An antibody Fv against a Shewanella phage tail tube protein

An aspartate sits on a surface loop of the tail tube protein from a Shewanella phage, with a valine beside it and strands bearing aromatic and aliphatic side chains nearby. This site offers an antibody Fv both charge and nonpolar surface. Every structure and effect described here comes from computational prediction, not from measurement.

The target sequence: MKSIGEAAIRYNGKQWKTIDNGATLDPGGSERPEQKGAGRVWGFTETTVAPTIEIKIKADADVDIIDLRDIVDATIEFDGRNGQRWMLVNAWTASPPKLDGGVISLTMKAYDCVRV

The starting Fv: VH: EVQLQQSGPELVQPGASVKISCKTSGYTFEDNINHWVKQSHGKSLEWIGGIGPGKGTASYKQSFKDKATLTVDKSSSTAYMELNSLTSEDSAVYYCATIPYGYWGQGTLVTVSA VL: DILLTQSPAILSVSPGERVSFSCRASQSVSLLLHWFQQRINGSPRLLIEYADRLVSGIPSRFSGSGSGTDFTLTINSVESEDIADYYCQQRFDGLRTFGSGTKLEIK

Predicted structure:
Amino acid sequence: MKSIGEAAIRYNGKQWKTIDNGATLDPGGSERPEQKGAGRVWGFTETTVAPTIEIKIKADADVDIIDLRDIVDATIEFDGRNGQRWMLVNAWTASPPKLDGGVISLTMKAYDCVRV
Amino acid sequence: EVQLQQSGPELVQPGASVKISCKTSGYTFEDNINHWVKQSHGKSLEWIGGIGPGKGTASYKQSFKDKATLTVDKSSSTAYMELNSLTSEDSAVYYCATIPYGYWGQGTLVTVSA
Amino acid sequence: DILLTQSPAILSVSPGERVSFSCRASQSVSLLLHWFQQRINGSPRLLIEYADRLVSGIPSRFSGSGSGTDFTLTINSVESEDIADYYCQQRFDGLRTFGSGTKLEIK
């Protein structure tokens, strides 16, 4: 659970201006879909789920939504107030960012998510 | 099994262009970033740029922005790097790499002779 | 740009010896420092990622340590197949900088 001002987000070492509670980190991992055979459920097959972050960035004159759209290989740091730090490595913009009400919504995926 | 196969060596004249291919297999092409790396003889490795999944958006080291052009052809699972306006300083082995540098092509030697 | 300085340029050791390779970053790269081996006429091979994580399939005689600006690759007991150039790489700032390399020679 995150609170107002709990997390800082850095893009390649530079902090973004996010709204309060404006970041959601899914570190990814395995999903276990049902494995089907002979008309019954038997065991599991694991599927890797890519790390994902959703970030709400304050739109101001220094933020270019096209630059955000074109991110292809970035380091995203997520600094939690409780001393937990995570990095998404080799992150890219997964879908076109959207500007609404002075806030840019950005979804990124990454190859890996590591605790620092 | 992931494999990256690069096109063969090139001997070219100054001022020419060359296009190097990197055919990949054994992974989902759309989920990976293809990186390109230069290694001049007896020197370290130098990152040129990377080209992302999907629509093939590319990012470049500033010093290569006017030298290299990265493209992808999803239908053949092939990434390309074109080097323009070649000089002797461009003579090097060029590598492609993916799945963050865990898989590398065999390298393509480019020799620019006077 | 972040500079990676590797030292020494050449290490010459006897088989079975412990050897350490140094990589220093000009500013913090946190844990995003990775080590590669390149044998003669070969492509680079990833050994260690995130400073200390041994890549699957790499012999356990290899290990890594450090964070921030100072990093070390160690081979606990050098074997003849370890003759190679060794490079560090950082991925922290969106640029993929490699160090200058250290050549390992076996006496």

Numbering is sequential along each chain. Antibody residues carry the prefix VH or VL, and target residues carry none. Each round alters the template, the best design so far, which is replaced only when a variant improves on it.

Round 1 combines VH H35A, VH G52S, VL L32Y and VL R96S, which greatly weaken the predicted interaction. In the template, VH H35 hydrogen-bonds to D73 and VL R96 forms a salt bridge with it, while VL L32 rests on T75, M87 and V89 and VH G52 grazes V72. The variant cannot be placed reliably, but stripping D73 of these polar partners is a plausible cause.

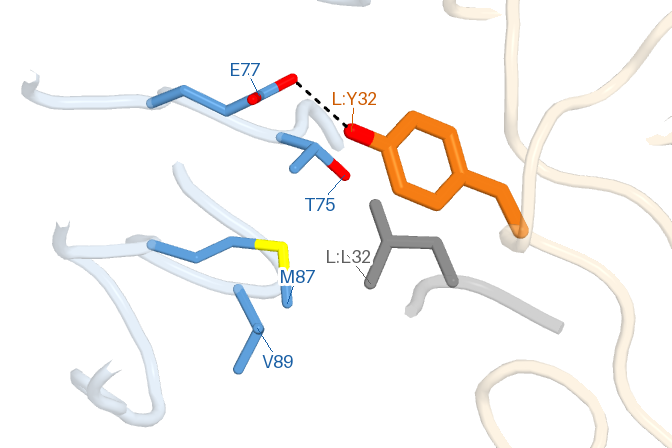
VL L32Y beside T75, E77, M87 and V89, with the old side chain gray, the new one orange and target residues blue. Dashes in these pictures mark polar contacts in a single prediction; the discussion ignores those that don't recur across predictions.

Round 2 looks at VL L31Y, L32F, D93P and G94L, and the prediction is sharply reduced binding. The template's leucines cover V116 and the patch around M87, while VL D93 and G94 skim N12. Aromatic rings may fit poorly here, or proline and leucine may distort CDR-L3. Without a dependable model of the complex, the cause stays open.

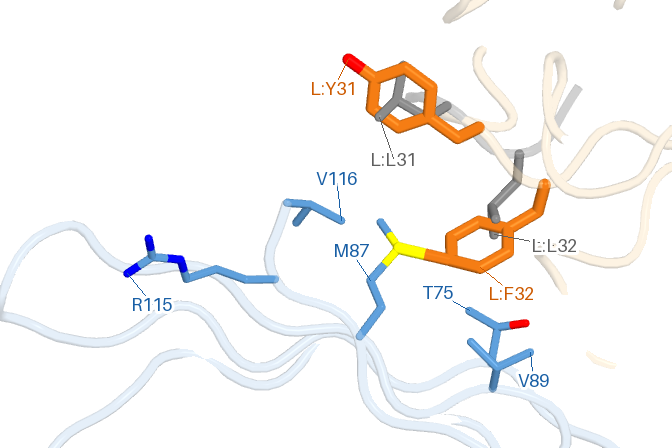
VL L32F and L31Y near T75, M87, V89 and V116.

Round 3 evaluates VH P100M, VL D93Y and VL R96N, giving a variant predicted to bind more weakly than the template. Again no trustworthy arrangement emerges. VH P100 lies against N90 and Y111 in the template, and asparagine at VL 96 lacks the charge and reach that arginine brings to D73.

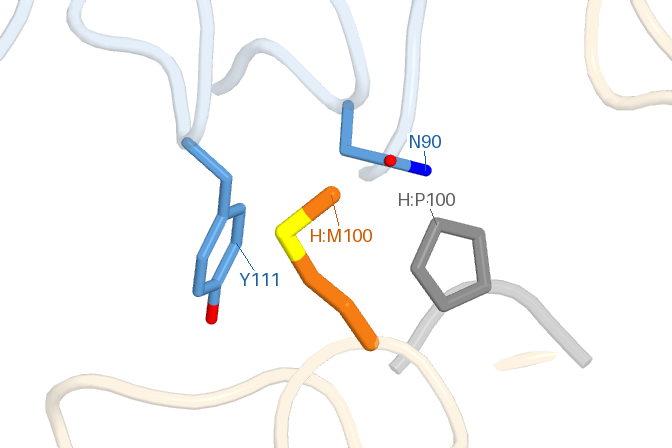
VH P100M beside N90 and Y111.

In round 4, VH G52L with VL F92Y is a winner for predicted binding. Leucine in CDR-H2 lies against V72 and W92, where glycine only brushes V72. Tyrosine in CDR-L3 keeps phenylalanine's contacts and adds a hydrogen bond to E77. Both additions plausibly help, although the Fv shifts and VH H35 loses its bond to D73. This variant becomes the template.

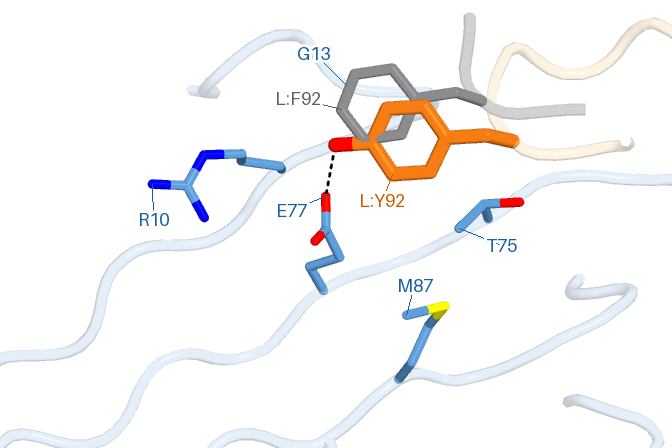
VL F92Y among R10, G13, T75, E77 and M87.

Should round 5's VH I33R and VL L32I be made, predicted recognition deteriorates badly. VH I33 presses against D73 and bonds through its backbone to Y111, and VL L32 covers T75, M87 and V89. Arginine may be too long for this spot despite the nearby acid, or isoleucine's branching may spoil the fit, but no reliable model is available to decide.

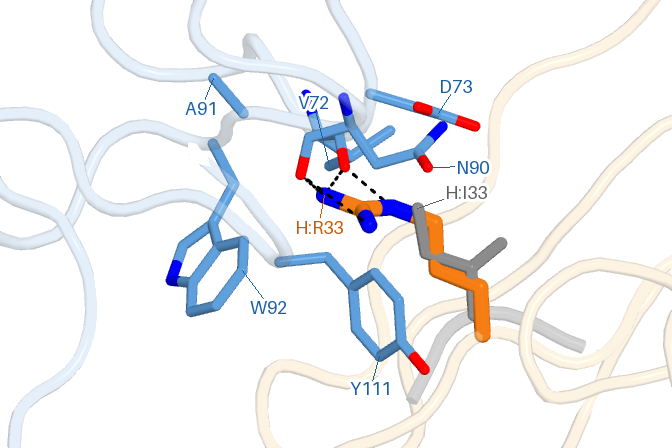
VH I33R near V72, D73, N90, W92 and Y111.

Round 6 brings VH D31N and I33L in CDR-H1, and predicted affinity improves. Both positions give up backbone hydrogen bonds to Y111, but leucine reaches V72 as well as D73. As the Fv resettles, VH K55 meets V72, VL Y92 meets T75 and the VL G94 backbone bonds to N12. Better coverage of V72 may outweigh the losses. Both changes are carried forward.

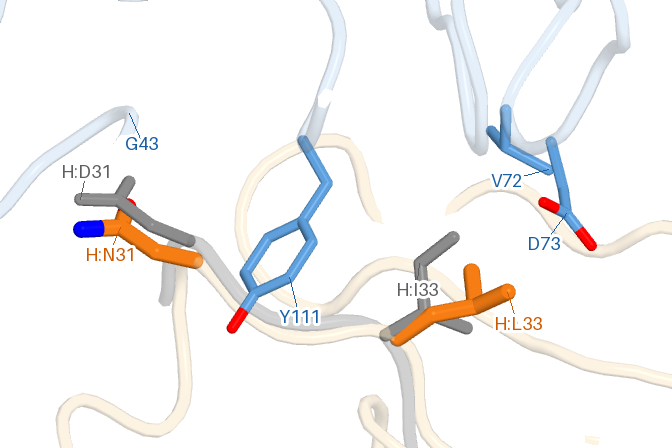
VH I33L and D31N with G43, V72, D73 and Y111.

Round 7 introduces VH L33I, L52F, I99L and P100N, which weaken the modelled interaction. Isoleucine at VH 33 regains the bond to Y111 but leaves V72, phenylalanine loses W92, and leucine at VH 99 loses N90, which the new asparagine only grazes. VL Y50 also drops its hydrogen bond to D112. The damage may be spread over several positions.

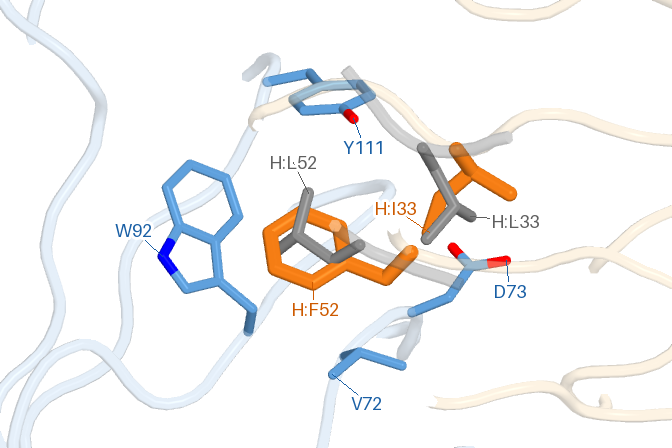
VH L33I and L52F near V72, D73, W92 and Y111.

For VH N31E, VH P100N and VL R91I in round 8, the prediction is enhanced binding. Asparagine in CDR-H3 settles against Y111, which proline only skims, and glutamate just reaches W92. VL 91 loses a hydrogen bond to N90 but keeps one to T75 through its backbone, which needs no particular side chain. VL R96 regains its bond to the D73 backbone. The set becomes the template, though VH P100N, also present in round 7, cannot be singled out for credit.

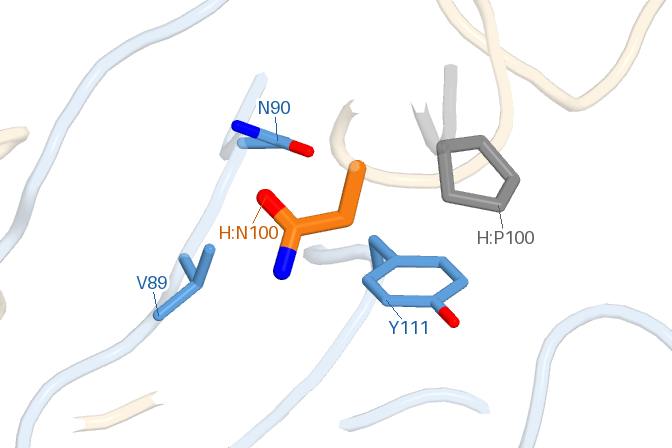
VH P100N beside V89, N90 and Y111.

With VH T57K and VL R96K, the round 9 variant is predicted to bind about as strongly as the template. Lysine at VH 57 turns a glancing contact into a salt bridge with the helix residue D70, but approaches the positive R69. Lysine at VL 96 keeps the salt bridge to D73 and loses arginine's hydrogen bond to T75. Neither change is kept.

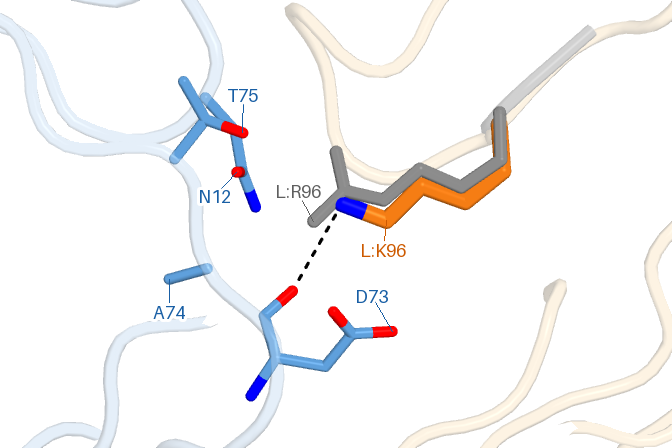
VL R96K with N12, D73, A74 and T75.

In round 10, VH L33V, VH T57S, VL Y50F and VL R96G make a heavy loser for predicted binding. Valine keeps D73 but loses N90, while serine rests on V72. Phenylalanine still covers V89 and V114 but has no hydroxyl for D112, and glycine abandons D73 and T75. Leaving both target aspartates without these partners probably explains much of the fall.

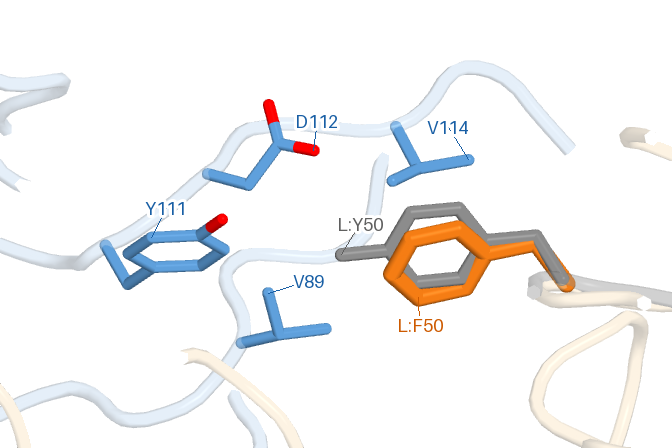
VL Y50F near V89, Y111, D112 and V114.

If round 11's VH H35R, VL Y50Q and VL G94H are made, predicted recognition continues much as before. Glutamine preserves the hydrogen bond to D112 but gives up V89 and V114. Arginine turns faint contacts into a salt bridge with D73 and a hydrogen bond to N90, and histidine leans on N12. These gains may offset the lost ring and the withdrawal of CDR-H3 from Y111. The template stands.

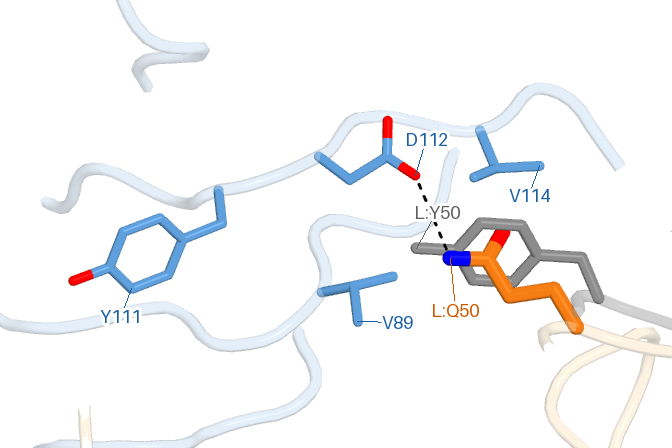
VL Y50Q beside V89, Y111, D112 and V114.

Round 12 makes VH L33I, VH I99L, VL L31V and VL G94L, and predicted affinity diminishes. VH 33 loses N90, VH 99 and VL 31 keep Y111 and V116 respectively, and leucine at VL 94 makes only fleeting contacts. The Fv shifts, breaking the salt bridge from VL R53 to D112 and taking VH K55 off V72, which may matter more than the local differences.

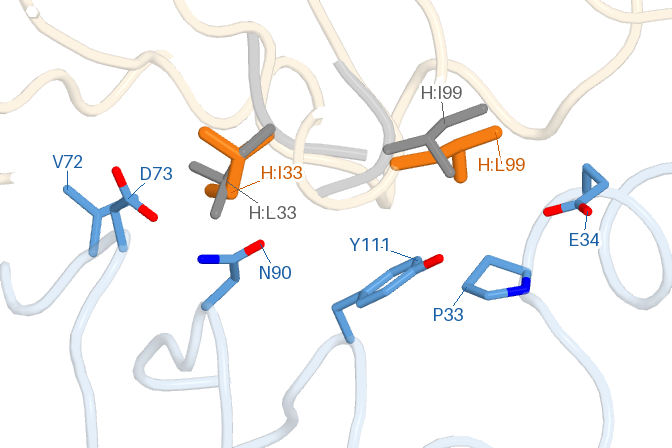
VH I99L and L33I near V72, D73, N90 and Y111.

Round 13 pairs VH N34V with VH T57K and leaves the predicted interaction essentially alone. VH 34 has no lasting target contact in either form. Lysine again bridges to D70 close to R69, and VH K55 slips off V72, so attraction and its costs may cancel. The template is unchanged.

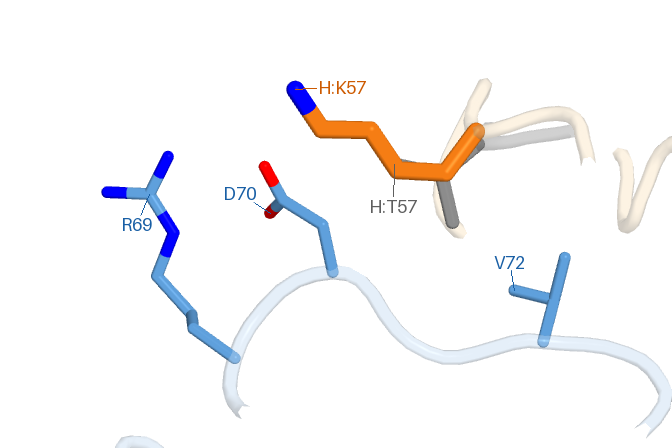
VH T57K with R69, D70 and V72.

For VH G26W and Y27D in round 14, the call is reduced predicted binding. Neither position engages the target before or after, so direct contacts do not explain it. An altered CDR-H1 shape may be felt farther away, where VL R96 loses its bond to T75 and VL Y50 fits less closely against D112.

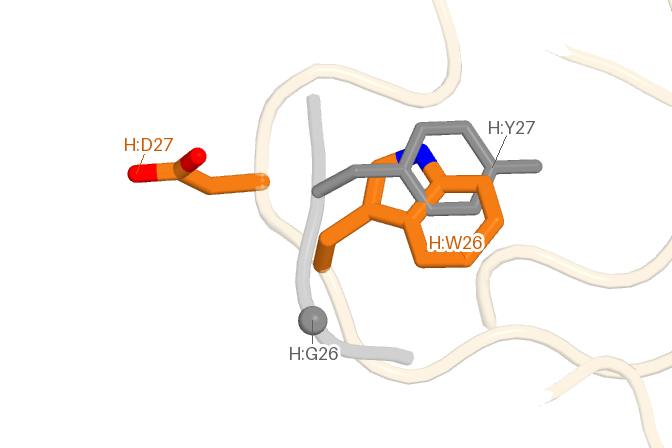
VH Y27D and G26W, with the old binder laid onto the new pose and no target residue close enough to draw.

Round 15 evaluates VH T57K with VL L31V, V55M and L95P, and this variant is predicted to bind more strongly. Lysine bridges to D70 and now also lies against V72. Valine only skims V114 and V116, and the other two changes make no steady contact. In the shifted complex, VH L33 gains V72, VH S59 gains Y11 and VL L32 gains V89. Since VH T57K brings no gain in earlier combinations, this resettling may be what helps. All four changes enter the template.

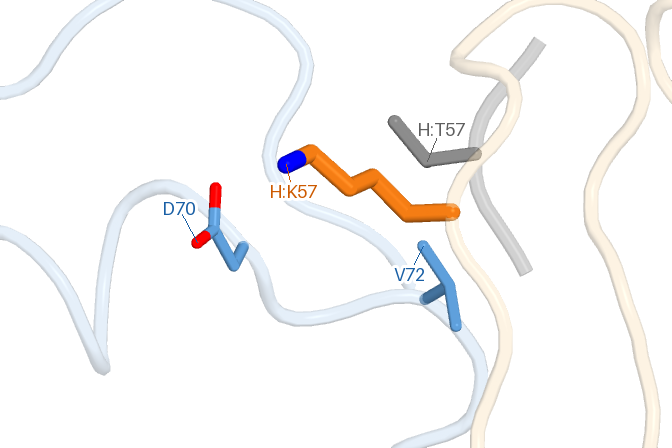
VH T57K beside D70 and V72.

In round 16, VH L33I with VL R96K is neutral for predicted binding. Isoleucine now matches leucine's contacts with V72, D73 and N90. Lysine again holds D73 while losing T75, suggesting that the positive charge matters more than arginine's extra hydrogen bond. Neither is adopted.

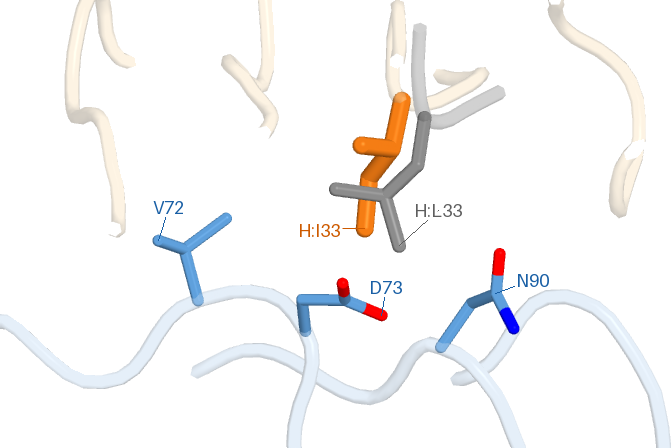
VH L33I against V72, D73 and N90.

Should round 17's VH G54A, K57I, I99L and Y101F be made, predicted recognition stays about level. Isoleucine touches D70 and V72, shedding both the salt bridge and the repulsion from R69. Leucine keeps Y111 but loses V41, and VH 54 and 101 remain out of contact. A new salt bridge from VH E31 to K109 may compensate. The template stays.

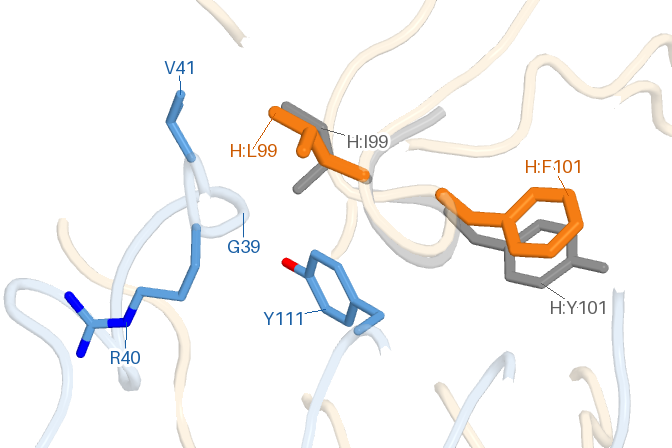
VH I99L and Y101F near G39, R40, V41 and Y111.

Round 18 makes VH I99T and VL S56D, and predicted affinity is retained. Threonine exchanges V41 for N90 while keeping Y111, so a smaller, polar side chain seems acceptable here. VL 56 has no steady contact either way. Neither change is kept.

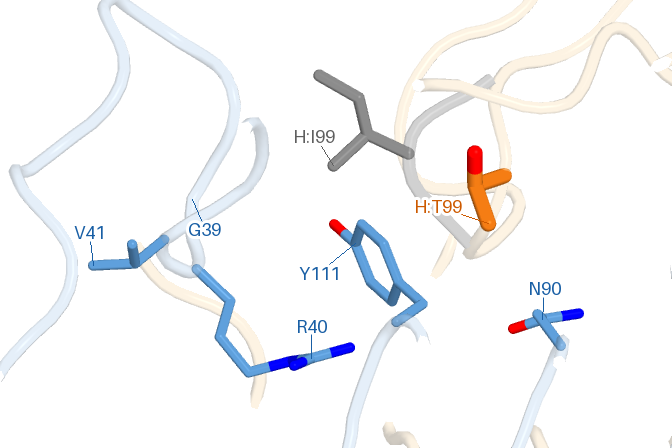
VH I99T among R40, V41, N90 and Y111.

The best design is the round 15 template, predicted to bind far better than the start and with a confidently modelled interface. It carries VH D31E, I33L, G52L, T57K and P100N, and VL L31V, V55M, R91I, F92Y and L95P.

Its sequence: VH: EVQLQQSGPELVQPGASVKISCKTSGYTFEENLNHWVKQSHGKSLEWIGGILPGKGKASYKQSFKDKATLTVDKSSSTAYMELNSLTSEDSAVYYCATINYGYWGQGTLVTVSA VL: DILLTQSPAILSVSPGERVSFSCRASQSVSVLLHWFQQRINGSPRLLIEYADRLMSGIPSRFSGSGSGTDFTLTINSVESEDIADYYCQQIYDGPRTFGSGTKLEIK

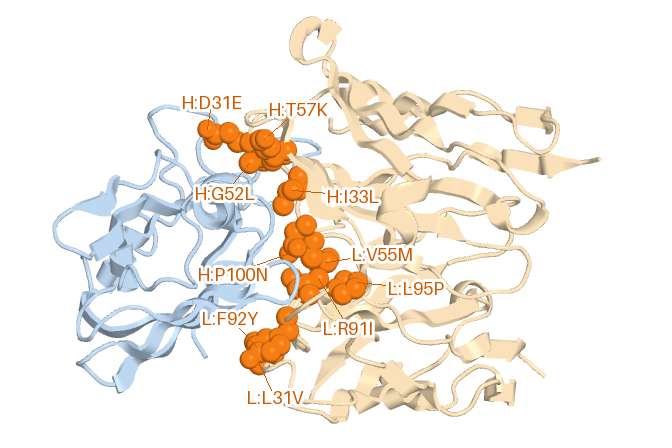
The final complex, with the target pale blue, the binder pale orange and the side chains that differ from the start as orange spheres.

The predictions favor a binder that gives D73 a positive partner and covers the nonpolar surface around it. Arginine or lysine at VL 96 serves, whereas every set with an uncharged residue there fares worse. V72 and W92 suit leucine at VH 52, with leucine or, in some settings, isoleucine at VH 33 spanning V72, D73 and N90. D112 wants a hydrogen bond from VL 50, where tyrosine also covers V89 and V114. The backbones of VL 91 and 92 hold T75, tyrosine at VL 92 finally bonds to R10, and VH 99 and 100 cover Y111. Lysine at VH 57 pairs with D70 but appears optional.

The predictions argue against removing the partners of D73 or D112, against arginine at VH 33, and against replacing VL L32, which covers M87 and V89 and is altered only in sets that fare far worse. They also counsel care with drastic changes at VH 26 and 27, away from the interface. Because every round combines changes, these preferences are inferences from recurring patterns.